# Side-chain replacements in a nanobody against a RelE/ParE family toxin

Target, a type II toxin-antitoxin system RelE/ParE family toxin from Campylobacterales (possibly a single domain): MYRLEIADYAKSIIAKQNPKNQRLLQSKLDDLEQGNFSGDKALKGRHKGKFRKRAGDFRIIYLKSEEVLLVCVIHIGHRKDIYKD

Starting nanobody: QVQLQESGGGSVQAGGSLRLSCVASGSISSIDIMDWYRQAPGKQRELVAGILFNDSTYYGDFVKGRFTISRDNAKNTVYLQMDSLKPEDTAVYYCAAIDFSGGYSGRVYWGHGTQVTVSS

The two are predicted to dock like this:
Amino acid sequence: MYRLEIADYAKSIIAKQNPKNQRLLQSKLDDLEQGNFSGDKALKGRHKGKFRKRAGDFRIIYLKSEEVLLVCVIHIGHRKDIYKD
Amino acid sequence: QVQLQESGGGSVQAGGSLRLSCVASGSISSIDIMDWYRQAPGKQRELVAGILFNDSTYYGDFVKGRFTISRDNAKNTVYLQMDSLKPEDTAVYYCAAIDFSGGYSGRVYWGHGTQVTVSS
């Protein structure tokens, strides 16, 4: 069981979604809290150290520390826009 | 290497306040997260508060608005303002720094801890 923390920017993106997308995002966030990282991608280059979880057309970008059992969601965005900063 | 030094601990009566400081030195430019943890005798270490590189903050559930984390980048210092202290806040408080730039699991550096004692 990981402690899940969600940055304010990511919370605001979730709040703006329709109920269907909110439920999808919450389901994937619950996976992170339960330690389910299956299928997630370790990012490279300037994003090294970050992970990406898919949620339909959205991507959840997070940091993970096994030593302190922390997952920190730092960004959520549409797959077309997630790497634009 | 990153070195962390806590200060500001001490003894205080319930309802009182303390301000903890954590000064970071060394290879600190890549630190992504600064956290405060605490550990009381016989208990597991627990998160108190954290601050991300973009100043987003988070708190342990027990904090309930009583503590505030902040940062002064010019001094490489993270603070924990603790108000409305209770005896159950008695613990050793540890500063931690997490650097994800070198790997995907992050490198955690720990301070030495500072004792906080709250008497009723």

The site covers the target's strand residues Arg3, Glu5 and Ile6, the adjoining Ala7, Asp8 and Lys11, the Leu63 to Val68 stretch, and a hydrophobic patch of Leu70, Cys72 and Ile74. Lys48, Gly49 and Phe51 also border the nanobody. Numbering is sequential along each chain and follows no antibody scheme.

All structures and binding effects here are computed predictions, not laboratory measurements. Each mutant carries one replacement in the nanobody and is compared with the template, the best design so far.

## CDR3 near target Lys48 and Gly49

For Gly102Leu, predicted binding to the target gets worse. The glycine only grazes target Lys48, and the leucine finds no lasting partner. It may cost the loop flexibility while burying nothing in return.

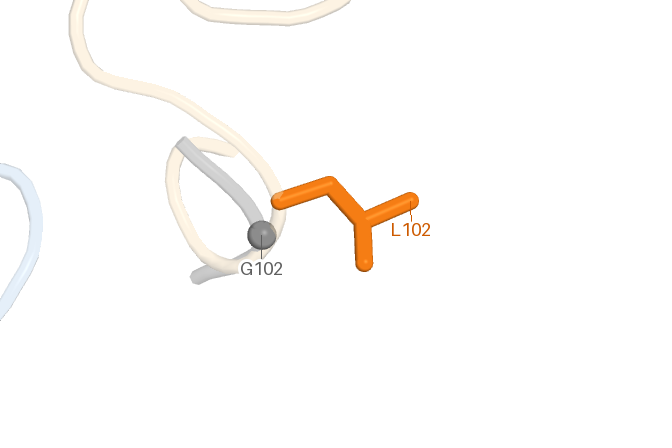
Gly102Leu, with the old residue gray and the new one orange; target residues are blue in these close-ups, but none is near enough to appear here. Only one of the repeated predictions is pictured each time, with dashes for its possible hydrogen bonds; only those that persist from model to model count as bonds in the text.

With Gly103Leu, the modelled association seems to deteriorate sharply. Gly103 lightly brushes target Gly49, and the mutant cannot be placed on the target with confidence. The loop may need a backbone shape that glycine adopts easily, though no contacts are available to confirm this.

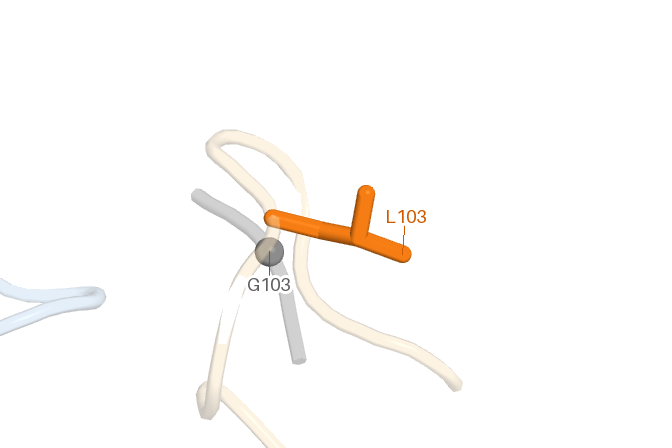
Gly103Leu, with no target residue close enough to be drawn.

## CDR2 and CDR1 along the target's strands

Tyr58Trp seems to help predicted binding. The tyrosine rests against target Glu5, whereas tryptophan keeps that contact and also reaches Cys72, which the nanobody's Ile33 now touches too. The larger ring plausibly extends the packing onto the hydrophobic patch. This mutant becomes the template.

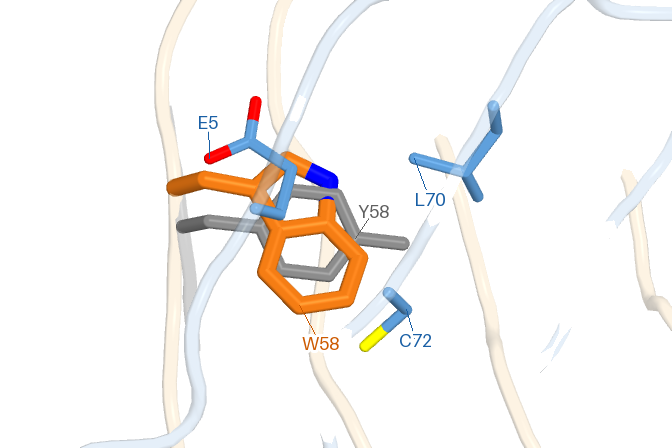
Tyr58Trp beside target Glu5, Leu70 and Cys72.

The Trp58Phe change seems to hurt in the prediction. Phenylalanine lies against target Arg3 and Glu5 but misses Cys72. Nearby, the nanobody's Leu52 leaves Cys72 and Ile74, and its Ser56 leaves Ala7, suggesting that this ring supports the rest of CDR2 less well. Trp58 stays.

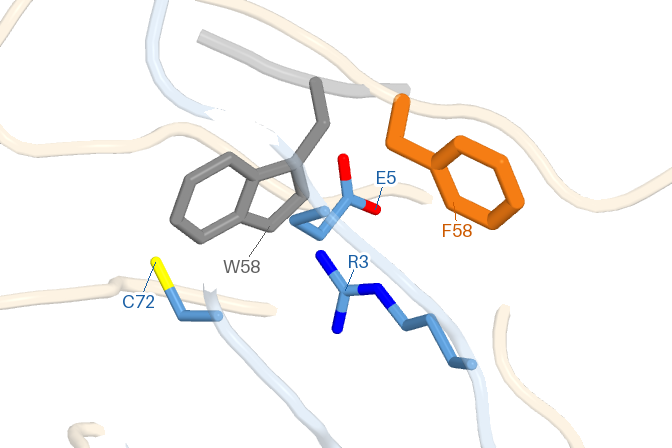
Trp58Phe with target Arg3, Glu5 and Cys72.

Next is Ile33Tyr in CDR1, whose computed binding is far weaker than the template's. Tyrosine keeps the isoleucine's contact with target Cys72, adds Leu70 and hydrogen-bonds to Arg3, while CDR3 gains bonds to Lys64 and Glu66. However, the nanobody's Leu52 loses Cys72, Ser56 loses its bond to the Asp8 backbone, and Tyr104 leaves Ala42. The bulky ring may gain its contacts by displacing more useful ones.

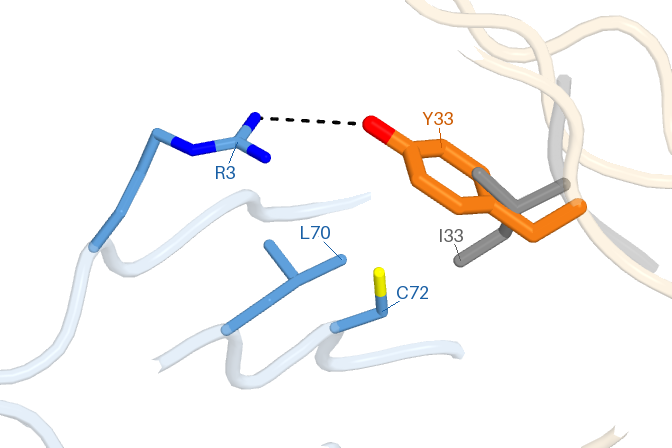
Ile33Tyr among target Arg3, Leu70 and Cys72.

When it comes to Ser56Asn, predicted binding gets much worse. Serine sits against target Ala7 and hydrogen-bonds to the Asp8 backbone, while asparagine only skims Ile6, Asp8 and Lys11. The nanobody's Leu52 also loses Ile74, and Trp58 trades Cys72 for Arg3. The amide apparently has the wrong geometry to take over from the hydroxyl.

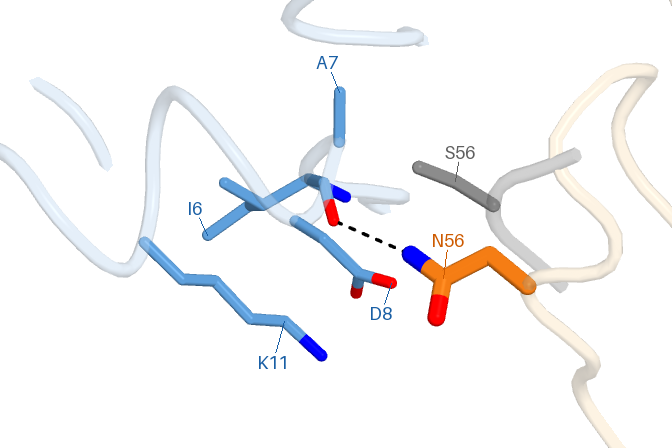
Ser56Asn near target Ile6, Ala7, Asp8 and Lys11.

With Ser56Gly, the modelled association seems to deteriorate. Removing the side chain gives up the Ala7 contact and the hydrogen bond, leaving a faint touch on target Asp8, and the nanobody's Leu52 again loses Ile74. Position 56 appears to help hold CDR2 against the target.

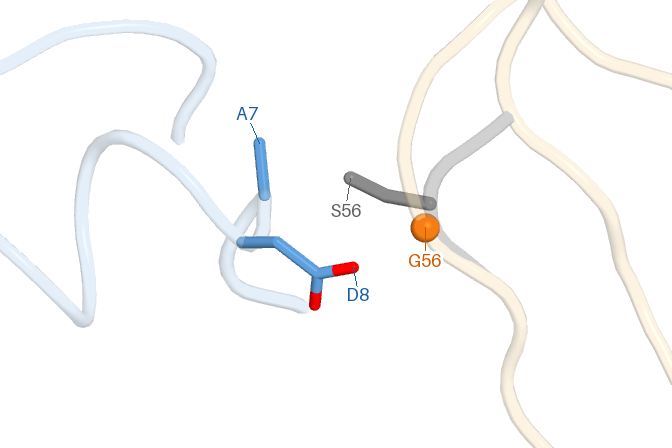
Ser56Gly beside target Ala7 and Asp8.

Trp58Lys seems to hurt predicted binding. Lysine could in principle pair with target Glu5, but it only grazes Glu5 and Arg3, and the whole nanobody shifts. Its Ile33 and Leu52 come off the hydrophobic patch, and new contacts, including Arg45 with the target's Glu67 backbone, do not compensate. A flexible, charged chain is probably a poor substitute for a broad ring here.

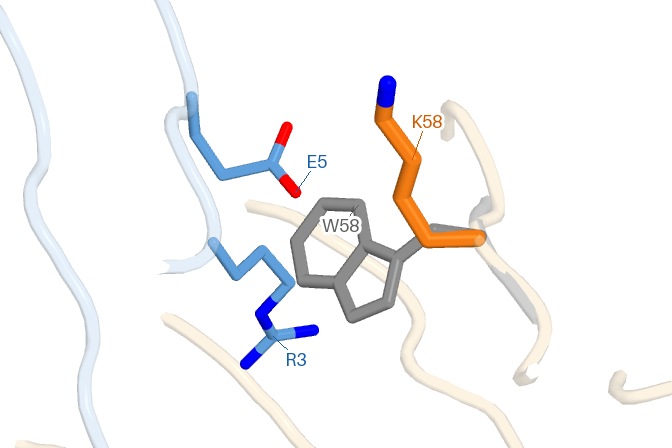
Trp58Lys with target Arg3 and Glu5, the old binder overlaid on the new pose.

The Leu52Ile change seems to hurt badly in the model. Leucine covers target Cys72 and Ile74, whereas isoleucine meets Glu5 instead, and the nanobody's Ser56 loses its hold on Ala7 and Asp8. The two residues are similarly hydrophobic, so shape is the likely cause: isoleucine branches closer to the backbone.

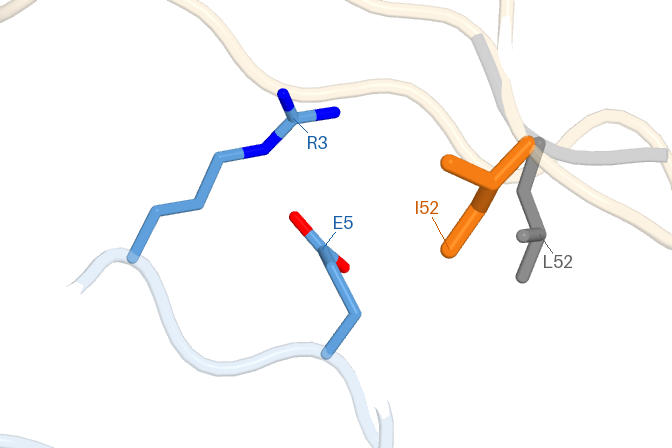
Leu52Ile with target Arg3 and Glu5, the old binder overlaid on the new pose.

## CDR3 beside target Lys64

For the Gly106Arg mutant, computed binding is far weaker than the template's. The glycine makes only slight contact with target Lys64, and the arginine version yields no reliable binding pose. Crowding, repulsion from the lysine or a changed loop shape could each be responsible.

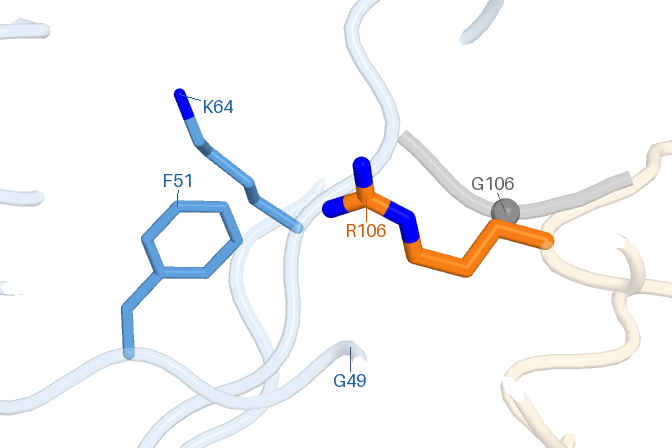
Gly106Arg near target Gly49, Phe51 and Lys64.

## CDR2 along the target's N-terminal stretch

When it comes to Ser56Tyr, predicted binding gets better. In place of serine's Ala7 contact and Asp8 backbone bond, tyrosine lies along target Ile6, Ala7 and Asp8 and hydrogen-bonds to Glu5 and the Ile6 backbone. A flat ring with a polar tip seems well matched to this partly polar surface.

Elsewhere, the nanobody's Ser105 and Gly106 gain bonds to the backbone of target Glu66 and Lys64, while Ile33, Phe100 and Tyr104 lose contact with Cys72, Ser65 and Ala42, respectively. Tyr56 joins Trp58 in the template.

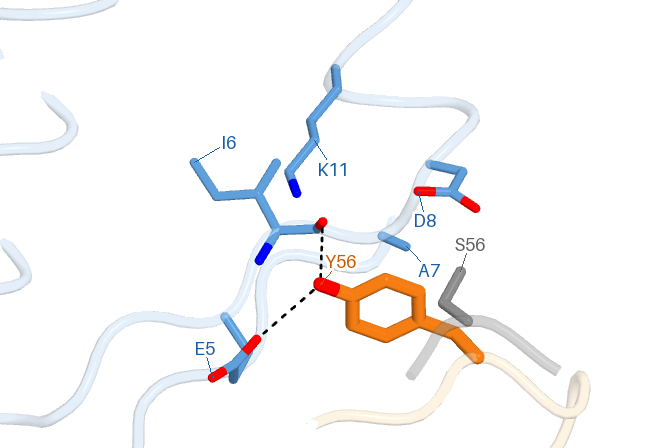
Ser56Tyr alongside target Glu5, Ile6, Ala7, Asp8 and Lys11.

With Tyr59Trp, the modelled association seems to deteriorate severely. Tyr59 hydrogen-bonds to target Arg3 through its own backbone, and the tryptophan keeps no steady contact. Since the lost bond does not involve the tyrosine ring, the effect is probably indirect, with the larger side chain moving the main chain out of position.

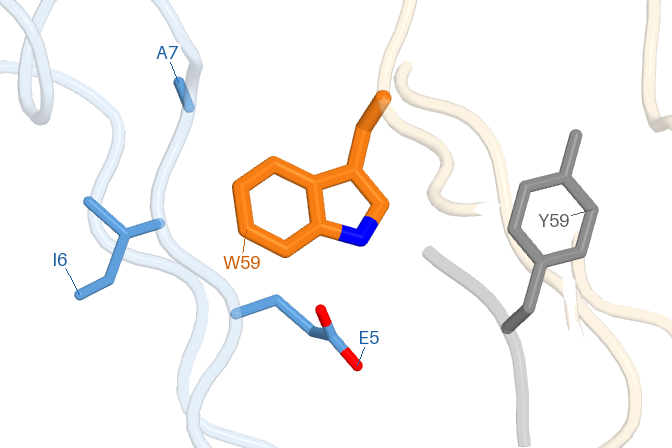
Tyr59Trp with target Glu5, Ile6 and Ala7, the old binder overlaid on the new pose.

## CDR3 against the Leu63 to Val68 stretch

Ile98Leu seems to help predicted binding. Isoleucine presses against target Ser65, while leucine only brushes Ser65, Val68 and Leu70. The nanobody's Phe100 regains Ser65, and Gly106 loses its backbone bond to Lys64. Leucine may let the loop settle more comfortably, but the contacts do not clearly explain the gain. Leu98 is carried into the template.

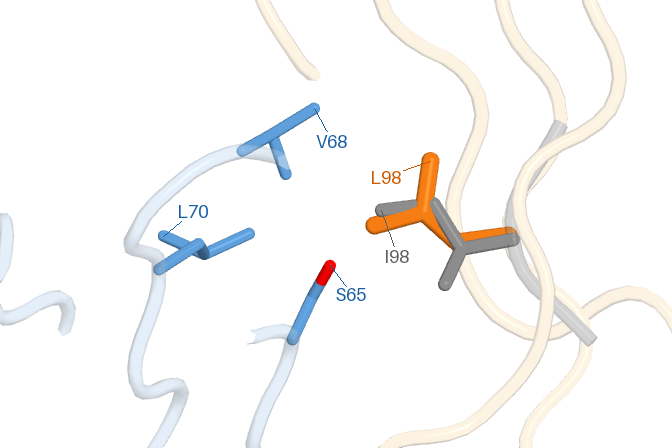
Ile98Leu near target Ser65, Val68 and Leu70.

The Ser105Glu change seems to do little to predicted binding. Serine hydrogen-bonds to the backbone of target Lys64 and Glu66 and rests against Glu66. Glutamate keeps the Glu66 contacts and swaps the Lys64 backbone bond for a salt bridge, but it also sits near the negative charge of Glu66. Gains and costs may roughly cancel. The template keeps Ser105.

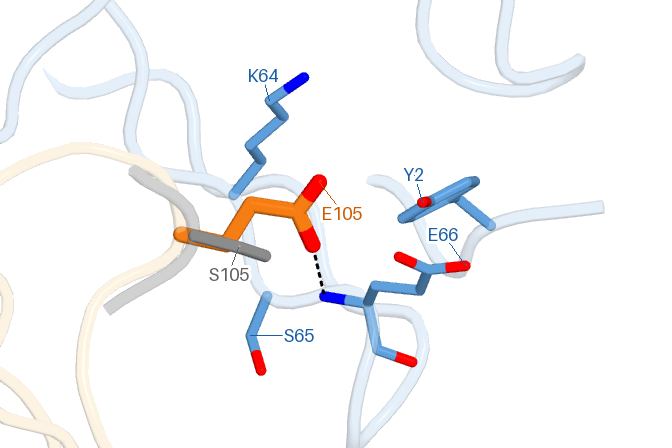
Ser105Glu with target Tyr2, Lys64, Ser65 and Glu66.

## CDR2 from the hydrophobic patch to Lys11

For Leu52Asp, computed binding is far weaker than the template's. The leucine that covers target Cys72 and Ile74 gives way to a short, charged side chain, and no dependable pose emerges. Burying a carboxylate against this nonpolar surface would be expected to be costly.

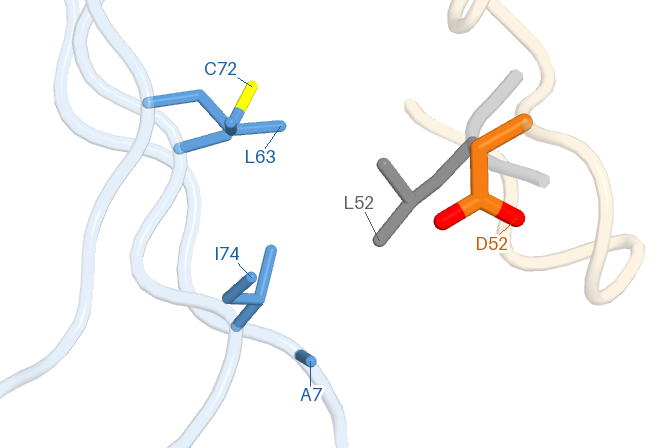
Leu52Asp near target Ala7, Leu63, Cys72 and Ile74.

When it comes to Trp58Tyr, which restores the starting residue, predicted binding stays about where it was. Tryptophan now spans target Arg3, Glu5 and Cys72, whereas tyrosine touches only Glu5, and the nanobody's Tyr56 loses a hydrogen bond it makes to Lys11 in this template. The lost contacts do not explain the tie. Tryptophan's earlier advantage may matter less with Tyr56 and Leu98 present. Trp58 is retained.

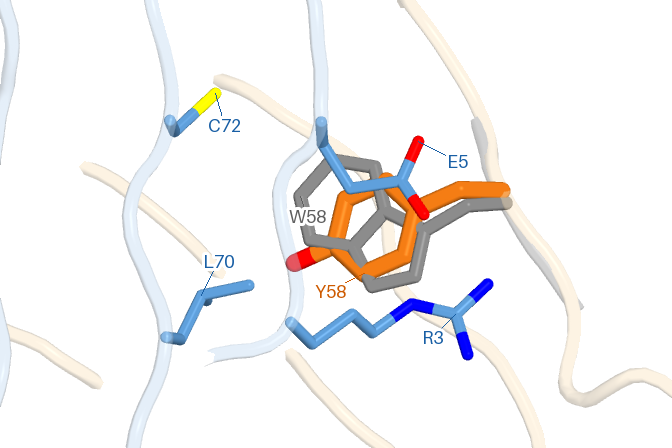
Trp58Tyr with target Arg3, Glu5, Leu70 and Cys72.

With Tyr56Arg, the modelled association seems to deteriorate greatly. The tyrosine's packing along target Ile6 to Asp8 disappears, as do its bonds to Glu5, Ile6 and Lys11. Arginine ends up near the positive Lys11, and the nanobody's Leu52 and Phe53 come away from the hydrophobic patch. Repulsion and the loss of the ring probably both contribute.

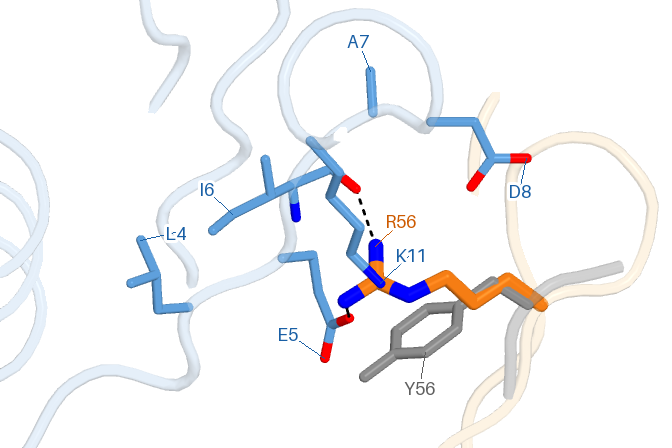
Tyr56Arg with target Glu5, Ile6, Asp8 and Lys11 among the residues drawn, the old binder overlaid on the new pose.

## The complete interface

The best design carries Ser56Tyr/Tyr58Trp/Ile98Leu. It is predicted to bind far better than the starting nanobody, and its interface is modelled with confidence.

Final nanobody: QVQLQESGGGSVQAGGSLRLSCVASGSISSIDIMDWYRQAPGKQRELVAGILFNDYTWYGDFVKGRFTISRDNAKNTVYLQMDSLKPEDTAVYYCAALDFSGGYSGRVYWGHGTQVTVSS

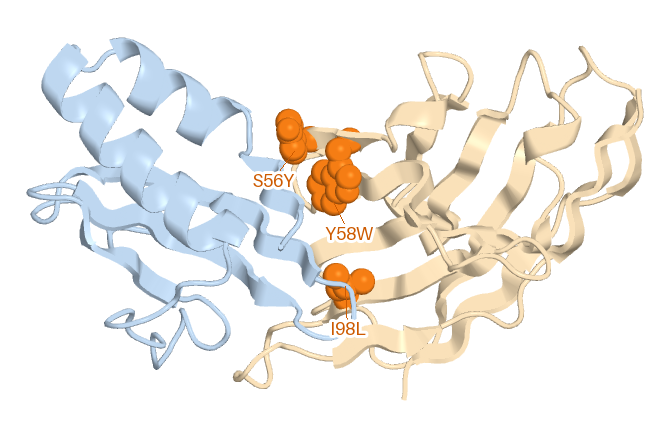
The whole final complex, with the target pale blue, the nanobody pale orange and the side chains that differ from the start as orange spheres.

The predictions favor a CDR2 that covers the target's hydrophobic patch while bonding to its N-terminal stretch. Position 52 does best with leucine over Cys72 and Ile74, assisted by Phe53. Position 56 does best with tyrosine, which combines packing along Ile6 to Asp8 with hydrogen bonds to Glu5, Ile6 and Lys11. Position 58 favors tryptophan, though tyrosine does about as well in the final background, and Tyr59 preserves a backbone bond to Arg3.

In CDR3, the predictions favor leucine at 98 and accept serine or glutamate at 105. Phe100 lies along target Leu63 to Ser65, while Val108 and the framework's Tyr37 and Trp110 gather around Glu67 and Val68, although these four residues are not varied here.

The replacements to avoid, by prediction, are those that put bulky side chains at glycines 102, 103 and 106, larger residues at 33 and 59, or charges at 52, 56 and 58. Asparagine or glycine at 56, phenylalanine at 58 and even isoleucine at 52 also fare poorly. Many of these losses coincide with Leu52 leaving Cys72 or Ile74, so a new contact is best judged together with its effect on that packing.